# Reviewing a nanobody interface with XisI

The XisI protein from Cyanophyceae poses a mixed chemical problem. Phenylalanine and methionine side chains project from a helix, while nearby loops present carboxylates and backbone amides. A nanobody spanning both must cover nonpolar surface and also compensate any polar groups it strips of water.

Target sequence: MDKVDKYGEIIQKVIQEYAGDRYTRKDVDRELIFDTKNHHYQIVNVGWEGDRRVYGCVLHFDIKGEKIWLQYNGTEIDFAEELVKAGVAHQDIVISFHSPFMRQFTEYSIG

Starting nanobody: EVQLVESGGGLVQPGGSLTLSCAASGFTVSKSLMAWYRQAPGKKRELVAGIISKGNIAYMDSVKGRFTISRDNAKNSVYLQMNSLRAEDTAVYYCARVILSIKKNYIYHHWGQGTLVTVSS

This is the structural model for those sequences.
């Protein structure tokens, strides 16, 4: 199994463990969106709370080249650290929502 | 209560040197991302140098090789050694504790009051 396929499986496992730990709210679905061909992985909440529309990204990873790009994290969980715990090298993780300059102050890759 | 107190600013001639000090209380410097920022009149506040808990250091390009950030964990303090000072280094210098969010793109700061550095003939 090559590195990119391994990383894709790690991302899916990490997402599924998070989604499996959380009770879905009535009338709100937690949709897991896995594009394993192009390596886009998301959780999206979709639904309603009474008359209020609930629609939003909870979590978004891409694989670009041989690195995992954490594009969005709307949770309280340190998903970069969860990837490390699951066997991803620090230099293969990009905290995309911080600027390239600010990434220098992390243990992760600039890009 | 988080407090950051800068000192060591002053008037210096071009080519001269200054050491800025930042005494921190209410948190542990050695477990934090600490940085020096500066703000010249009419300009945005810009990050000059930073040091993370594990000791990794980064500088903005224009000060690299001239400025050195360091910390003293026993004194809970951060320093900026500024050498080969130039007129464009004239600014108020701020010490900051910087928190990079693990979610979204939030960056949060605790700021000091600032210390003025003037580089003039």
């Amino acid at each position: 199994m090559d590195k990119v396929d391994k990383y894709g499986e790690i991302i899916q496992k990490v997402i599924q463990e998070y989604a499996g730990d959380r009770y879905t709210r009535k009338d709100v679905d937690r949709e897991l969106i896995f594009d394993t061909k192009n390596h886009h992985y998301q959780i999206v909440n979709v639904g309603w709370e009474g008359d209020r529309r609930v629609y939003g990204c909870v979590l978004h990873f891409d694989i670009k080249g041989e690195k995992i790009w954490l594009q969005y994290n709307g949770t309280e969980i340190d998903f970069a650290e969860e990837l490390v715990k699951a066997g991803v090298a620090h230099q293969d993780i990009v905290i995309s929502f911080h600027s390239p300059f600010m990434r220098q102050f992390t243990e992760y890759s600039i890009g | 209560e988080v407090q950051l107190v800068e000192s060591g600013g002053g008037l210096v001639q071009p080519g001269g040197s200054l050491t800025l000090s930042c005494a921190a209380s209410g948190f542990t410097v050695s477990k934090s991302l600490m940085a020096w920022y500066r703000q010249a009149p009419g300009k945005k506040r810009e990050l000059v140098a930073g040091i993370i808990s594990k000791g990794n250091i980064a500088y903005m390009d224009s000060v690299k090789g001239r400025f050195t950030i360091s910390r003293d964990n026993a004194k809970n303090s951060v320093y900026l050694q500024m050498n080969s000072l130039r007129a464009e280094d004239t600014a108020v210098y701020y010490c900051a504790r910087v928190i990079l969010s693990i979610k979204k793109n939030y960056i949060y700061h605790h700021w000091g009051q600032g210390t003025l550095v003037t580089v003039s003939s």

Every structure and outcome here is computed, and none is measured. Numbering runs sequentially along each chain, with no antibody scheme. All mutations are in the binder, and each design is built on the incumbent, the best design so far.

## 1. L33Q and I102H

Leu33 in CDR1 rests on target Phe105, while Ile102 in CDR3 meets target Asp78 and makes a backbone hydrogen bond to Asn73. Carrying both mutations, the binder is predicted to bind less well than the incumbent. No reliable pose emerges, so neither mutation can be singled out.

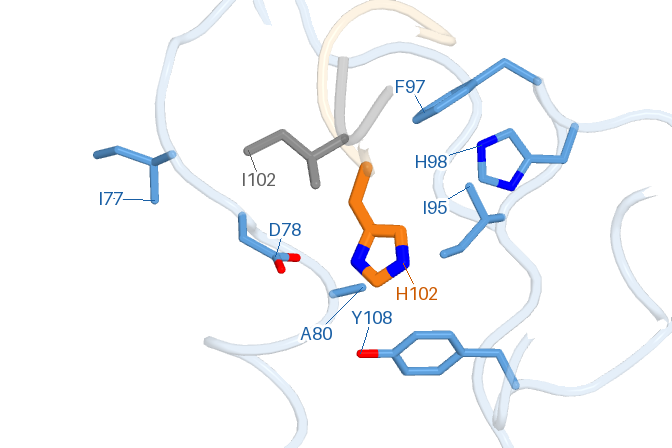
I102H is shown near target Asp78, Ala80 and Ile95, with the old side chain gray, the new one orange and target residues blue. These views use one predicted model apiece and draw its polar contacts as dashes; the description keeps to bonds found in a majority of the models.

## 2. A58S and K103L

Ala58 in CDR2 touches target Gln104 and Phe105, and Lys103 in CDR3 touches target Asn73 and forms a salt bridge with Glu76. Against the incumbent, modelled binding is weaker. The geometry is uncertain, but leucine cannot keep the salt bridge, which may contribute.

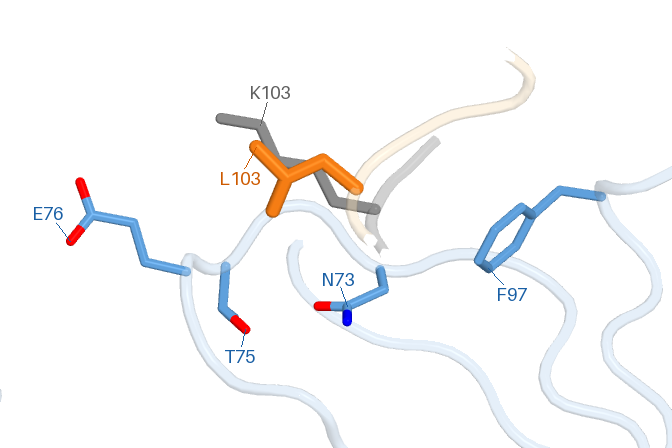
K103L is shown near target Asn73 and Glu76.

## 3. L100Q and K104F

In CDR3, Leu100 lies against target His98 and Lys104 against target Tyr72. Benchmarked against the incumbent, this design ranks lower for predicted binding. Without a dependable pose, contacts cannot explain the decline.

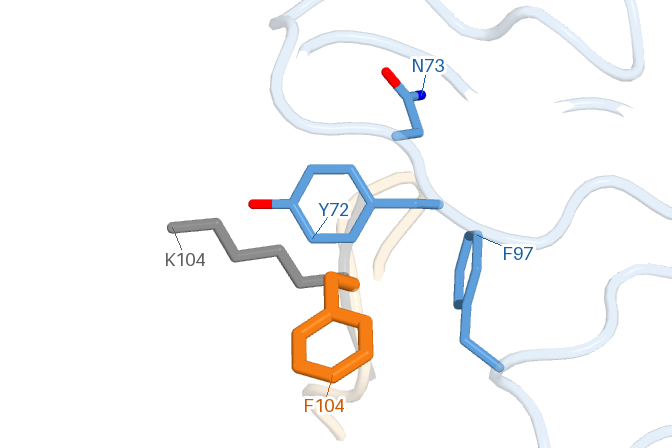
K104F is shown near target Tyr72, Asn73 and Phe97.

## 4. N56V and K104R

Asn56 in CDR2 has no consistent partner, and Lys104 contacts target Tyr72. The predicted consequence is greatly strengthened binding, and this design becomes the incumbent.

In a shifted pose, Val56 covers target Phe105. Arg104 forms a salt bridge with target Glu76 and hydrogen bonds to the backbone of Gly74 and Thr75, the latter through its own backbone. Binder Ala58 trades target Gln104 for Phe101, and binder Val98 gains target Met102. Better nonpolar coverage and polar pairing could both help, but their shares cannot be separated.

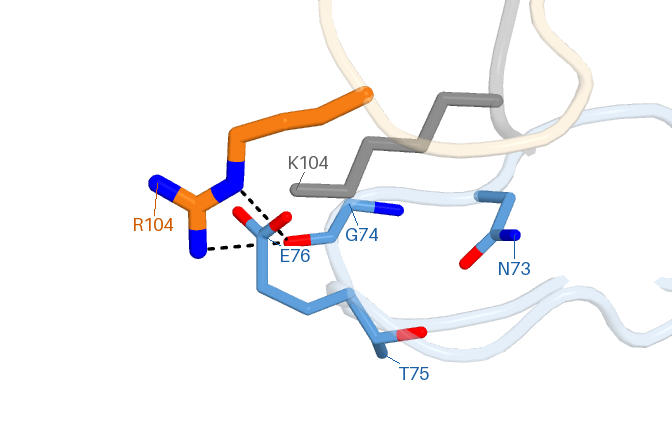
K104R is shown near target Gly74, Thr75 and Glu76, with the old binder laid onto the new pose.

## 5. I52S and A58Y

Ile52 in CDR2 touches target Phe105, and Ala58 touches both that ring and target Phe101. Together, the mutations are predicted to weaken binding sharply. Ser52 only grazes Phe105, and although Tyr58 reaches target Phe101, Gln104 and Phe105, binder Val56 loses Phe105 and framework Leu47 loses target Met102. The bulky tyrosine may hold its neighbors off the helix while serine leaves a gap.

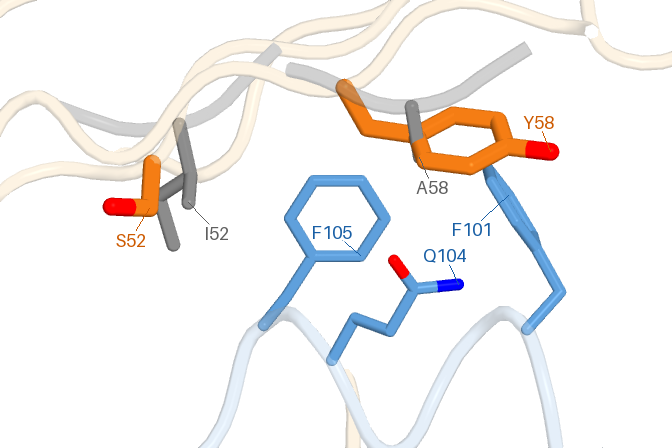
I52S and A58Y are shown near target Phe101, Gln104 and Phe105.

## 6. L33E

Leu33 sits against target Phe105. In the model, L33E looks like a much worse binder than the incumbent. The complex is poorly defined, but placing a carboxylate against a phenyl ring would probably cost hydration with little return.

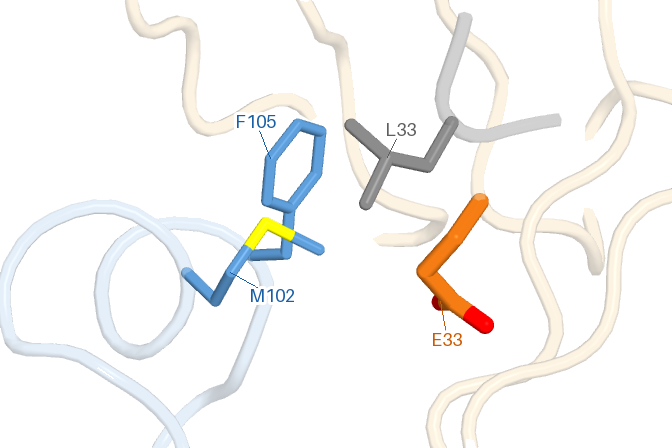
L33E is shown near target Met102 and Phe105.

## 7. L33R

The same leucine on target Phe105 now becomes arginine. Carrying L33R, the binder is severely impaired in predicted binding relative to the incumbent. Arg33 touches Phe105 and hydrogen bonds to its backbone, but the pose shifts, and binder Leu47, Val56 and Ala58 each lose a helix contact. The contacts gained apparently do not repay that disruption.

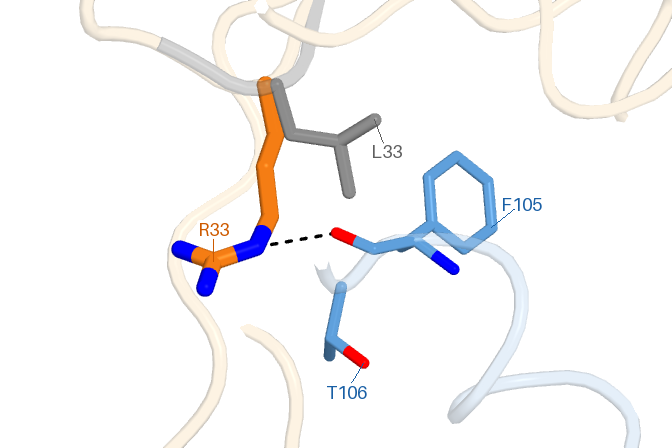
L33R is shown near target Phe105 and Thr106, with the old binder laid onto the new pose.

## 8. S101R

Ser101 in CDR3 makes a backbone hydrogen bond to target His98. Against the incumbent, predicted binding is about equivalent, and serine stays. Arg101 keeps the bond, suggesting that the main chain matters more here than the side chain.

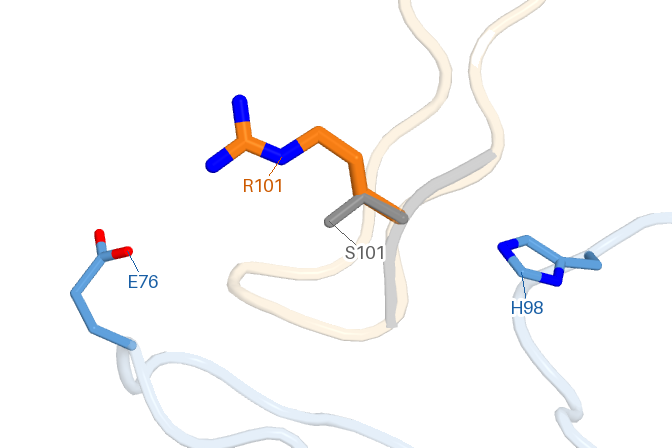
S101R is shown near target Glu76 and His98.

## 9. L33W

Tryptophan replaces the leucine beside target Phe105. Benchmarked against the incumbent, L33W ranks far lower for computed binding. No trustworthy pose results, but the indole may be too large, since nonpolar character alone does not seem sufficient.

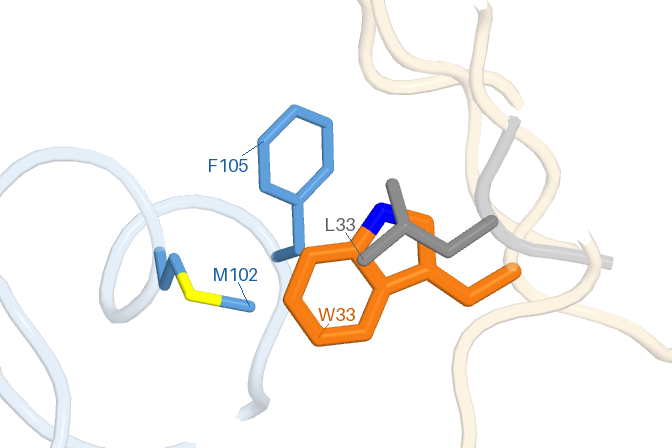
L33W is shown near target Met102 and Phe105.

## 10. G50D and I52T

Gly50 in CDR2 just brushes target Phe101 and Phe105, and Ile52 leans on the latter. The modelled consequence is greatly weakened binding. The arrangement is unresolved, though crowding a charged aspartate against two rings is a plausible cause, and threonine may also contribute.

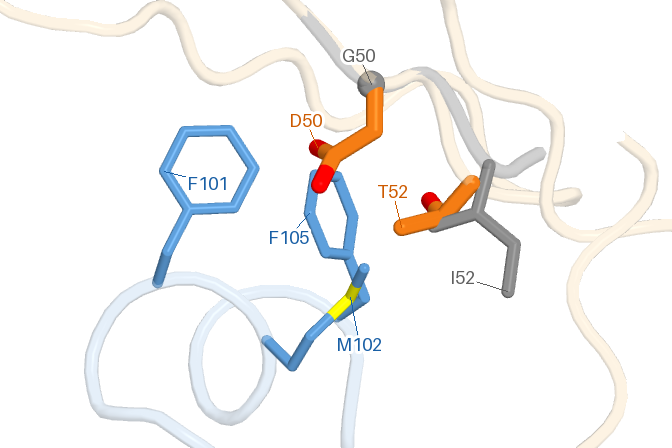
G50D and I52T are shown near target Phe101, Met102 and Phe105, with the variant laid onto the earlier pose.

## 11. R104Y

Arg104 pairs with target Glu76 and bonds to the backbone of Gly74 and Thr75. R104Y is predicted to weaken binding. Tyr104 still touches Glu76 and hydrogen bonds to the Thr75 backbone, but the salt bridge and Gly74 bond disappear, and neighboring CDR3 contacts rearrange. This suggests that arginine's charge and multiple donors suit the acidic loop.

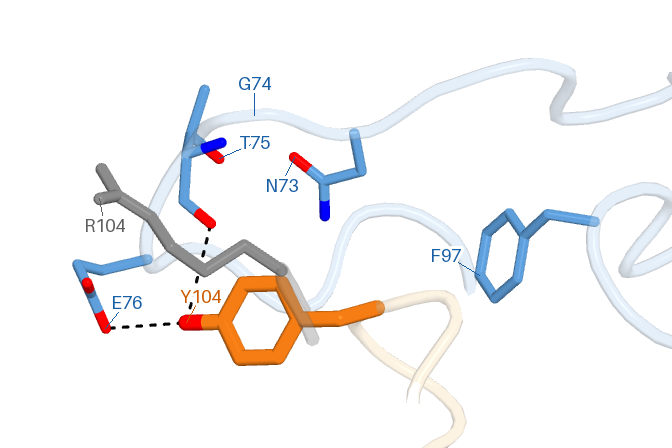
R104Y is shown near target Gly74, Thr75 and Glu76.

## 12. L33K and R104Q

Leu33 covers target Phe105, while Arg104 engages target Gly74 through Glu76. This design looks like a far worse binder than the incumbent in the prediction. It has no settled pose, but adding charge by the ring and removing it by the carboxylate could each be costly.

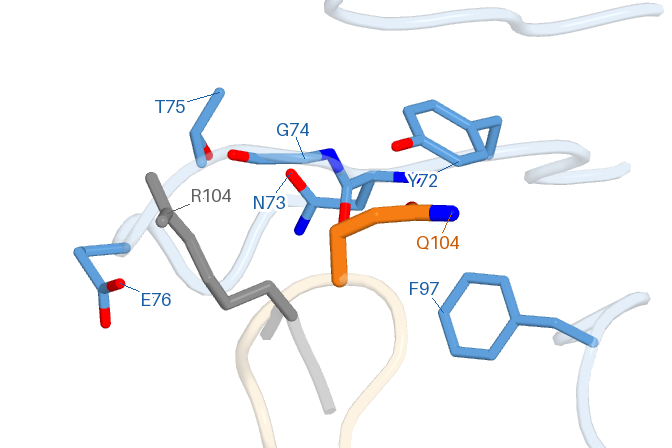
R104Q is shown near target Gly74, Thr75 and Glu76, with the variant laid onto the earlier pose.

## 13. L33I and I51Y

Leu33 contacts target Phe105, which Ile51 in CDR2 scarcely reaches. With both mutations, the binder is expected to bind far less well than the incumbent. No reliable contacts are available to explain this, and the pairing leaves open whether isoleucine alone is tolerated at position 33.

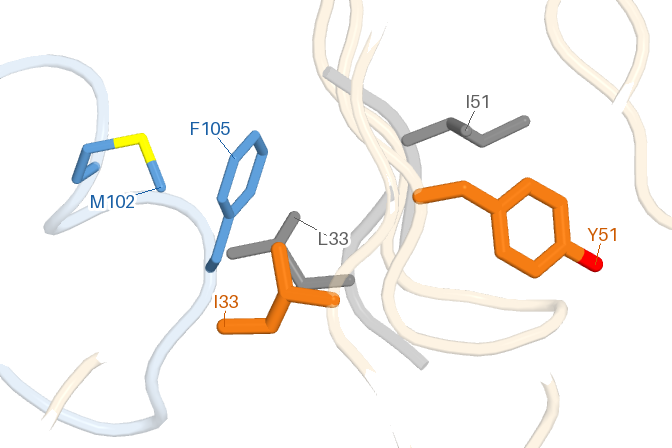
L33I and I51Y are shown near target Met102 and Phe105.

## 14. A58Q and L100F

Ala58 fits against target Phe101 and Phe105, and Leu100 against target His98 and Met102. Compared with the incumbent, computed binding is much weaker. Both replacements are larger, so crowding is plausible, although the pose is too uncertain to show it.

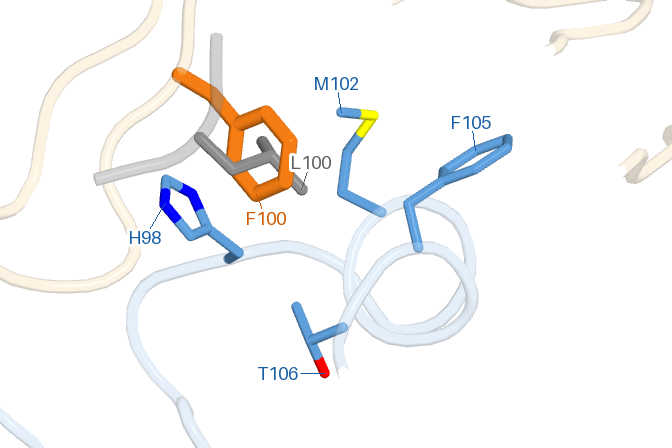
L100F is shown near target His98 and Met102.

## 15. V98Y and R104N

Val98 in CDR3 touches target Met102, and Arg104 holds the target loop around Glu76. Set against the incumbent, this design ranks far lower for predicted binding. Its placement is unclear, but asparagine cannot form the salt bridge, and tyrosine may overfill the space beside Met102.

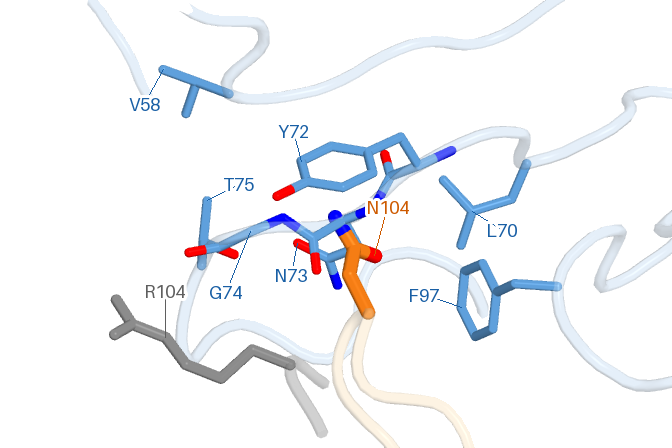
R104N is shown near target Tyr72, Asn73, Gly74 and Thr75, with the variant laid onto the earlier pose.

## 16. I52N

Ile52 makes a nonpolar contact with target Phe105. The predicted consequence of I52N is strengthened binding, and it joins the incumbent. Asn52 retains the contact and adds a hydrogen bond to the Phe105 backbone. Its amide probably has suitable reach, whereas the shorter serine and threonine appear only alongside other mutations and cannot be judged alone.

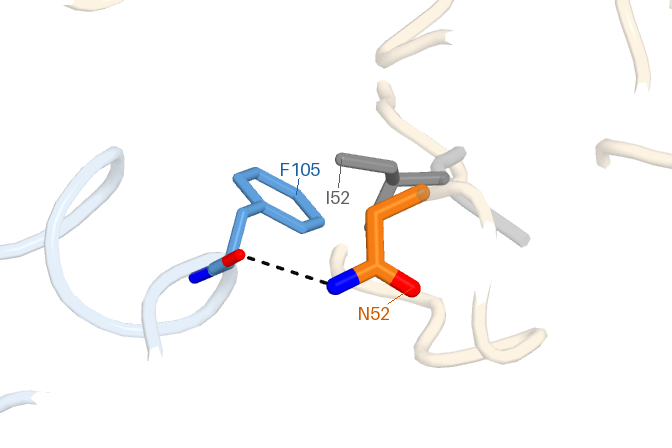
I52N is shown beside target Phe105.

## 17. L33K and Y106A

Leu33 rests on target Phe105, while Tyr106 in CDR3 touches target Asn73 and Phe97 and hydrogen bonds with Asn73 and His98. The pair is predicted to weaken binding greatly. Lys33 still meets Phe105, Ala106 hardly reaches His98, and binder Asn105 gains contacts with target Tyr72 and Asn73. Framework Met60 loses target Phe101. Earlier charged replacements at position 33 make lysine a suspect, though its effect is not isolated.

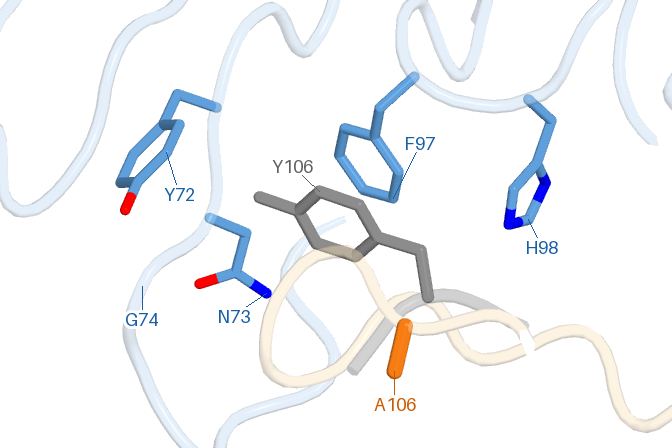
Y106A is shown near target Asn73, Phe97 and His98.

## 18. I102T and Y106G

Ile102 contacts target Asp78, Ala80, Ile95 and Tyr108 and makes a backbone hydrogen bond to Asn73. Tyr106 engages target Asn73, Phe97 and His98. In the model, this design looks like a better binder than the incumbent, and both mutations are kept.

Thr102 adds a hydrogen bond to target Asp78 while retaining Asn73, Ala80 and Ile95. Gly106 keeps the backbone bond to target His98, and binder Asn105 pairs its backbone with target Asn73. The hydroxyl probably suits the carboxylate, and removing tyrosine may let CDR3 settle closer, but neither mutation is tested alone.

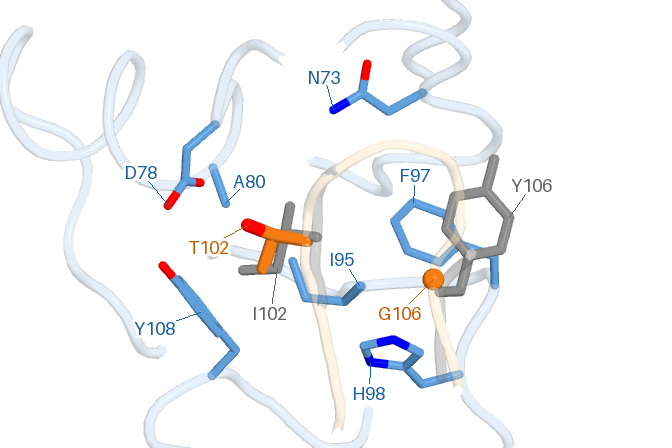
I102T and Y106G are shown near target Asn73, Asp78, Phe97 and His98.

## The resulting design

Design 18 is the best overall, carrying I52N, N56V, I102T, K104R and Y106G. Its interface is modelled with confidence, and its predicted binding is far better than that of the start.

Final sequence: EVQLVESGGGLVQPGGSLTLSCAASGFTVSKSLMAWYRQAPGKKRELVAGINSKGVIAYMDSVKGRFTISRDNAKNSVYLQMNSLRAEDTAVYYCARVILSTKRNGIYHHWGQGTLVTVSS

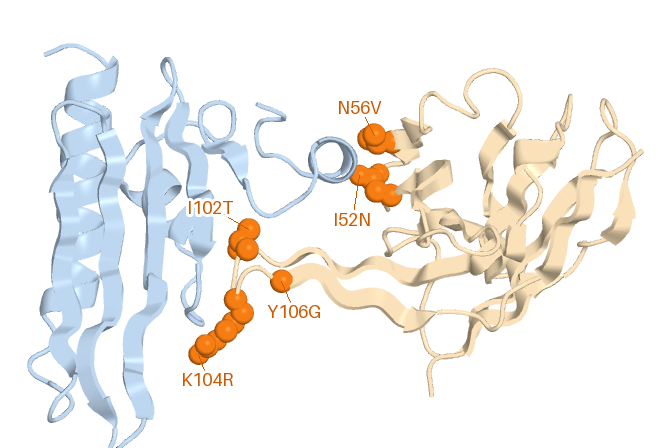
The final complex shows the target in pale blue and the binder in pale orange, with side chains that differ from the start as orange spheres.

## What this target wants from a binder

Over target Phe101, Met102 and Phe105, the predictions favor a closely fitted, mostly aliphatic surface from binder Leu33, Leu47, Val56, Ala58, Met60, Val98, Leu100 and Ile107. Binder Asn52 adds a polar group where the target backbone offers a partner.

Along the target loop from Asn73 to Asp78, they favor binder Arg104 to pair with Glu76, and a small hydroxyl side chain at binder position 102 combined with glycine at 106. Binder Ser101 and Asn105 supply backbone hydrogen bonds, and position 101 also tolerates arginine.

The predictions most clearly disfavor charge or a large ring at binder position 33, and they prefer arginine to tyrosine at 104. Added bulk at binder positions 50, 58, 98 and 100 also deserves caution, although that evidence comes only from paired mutations.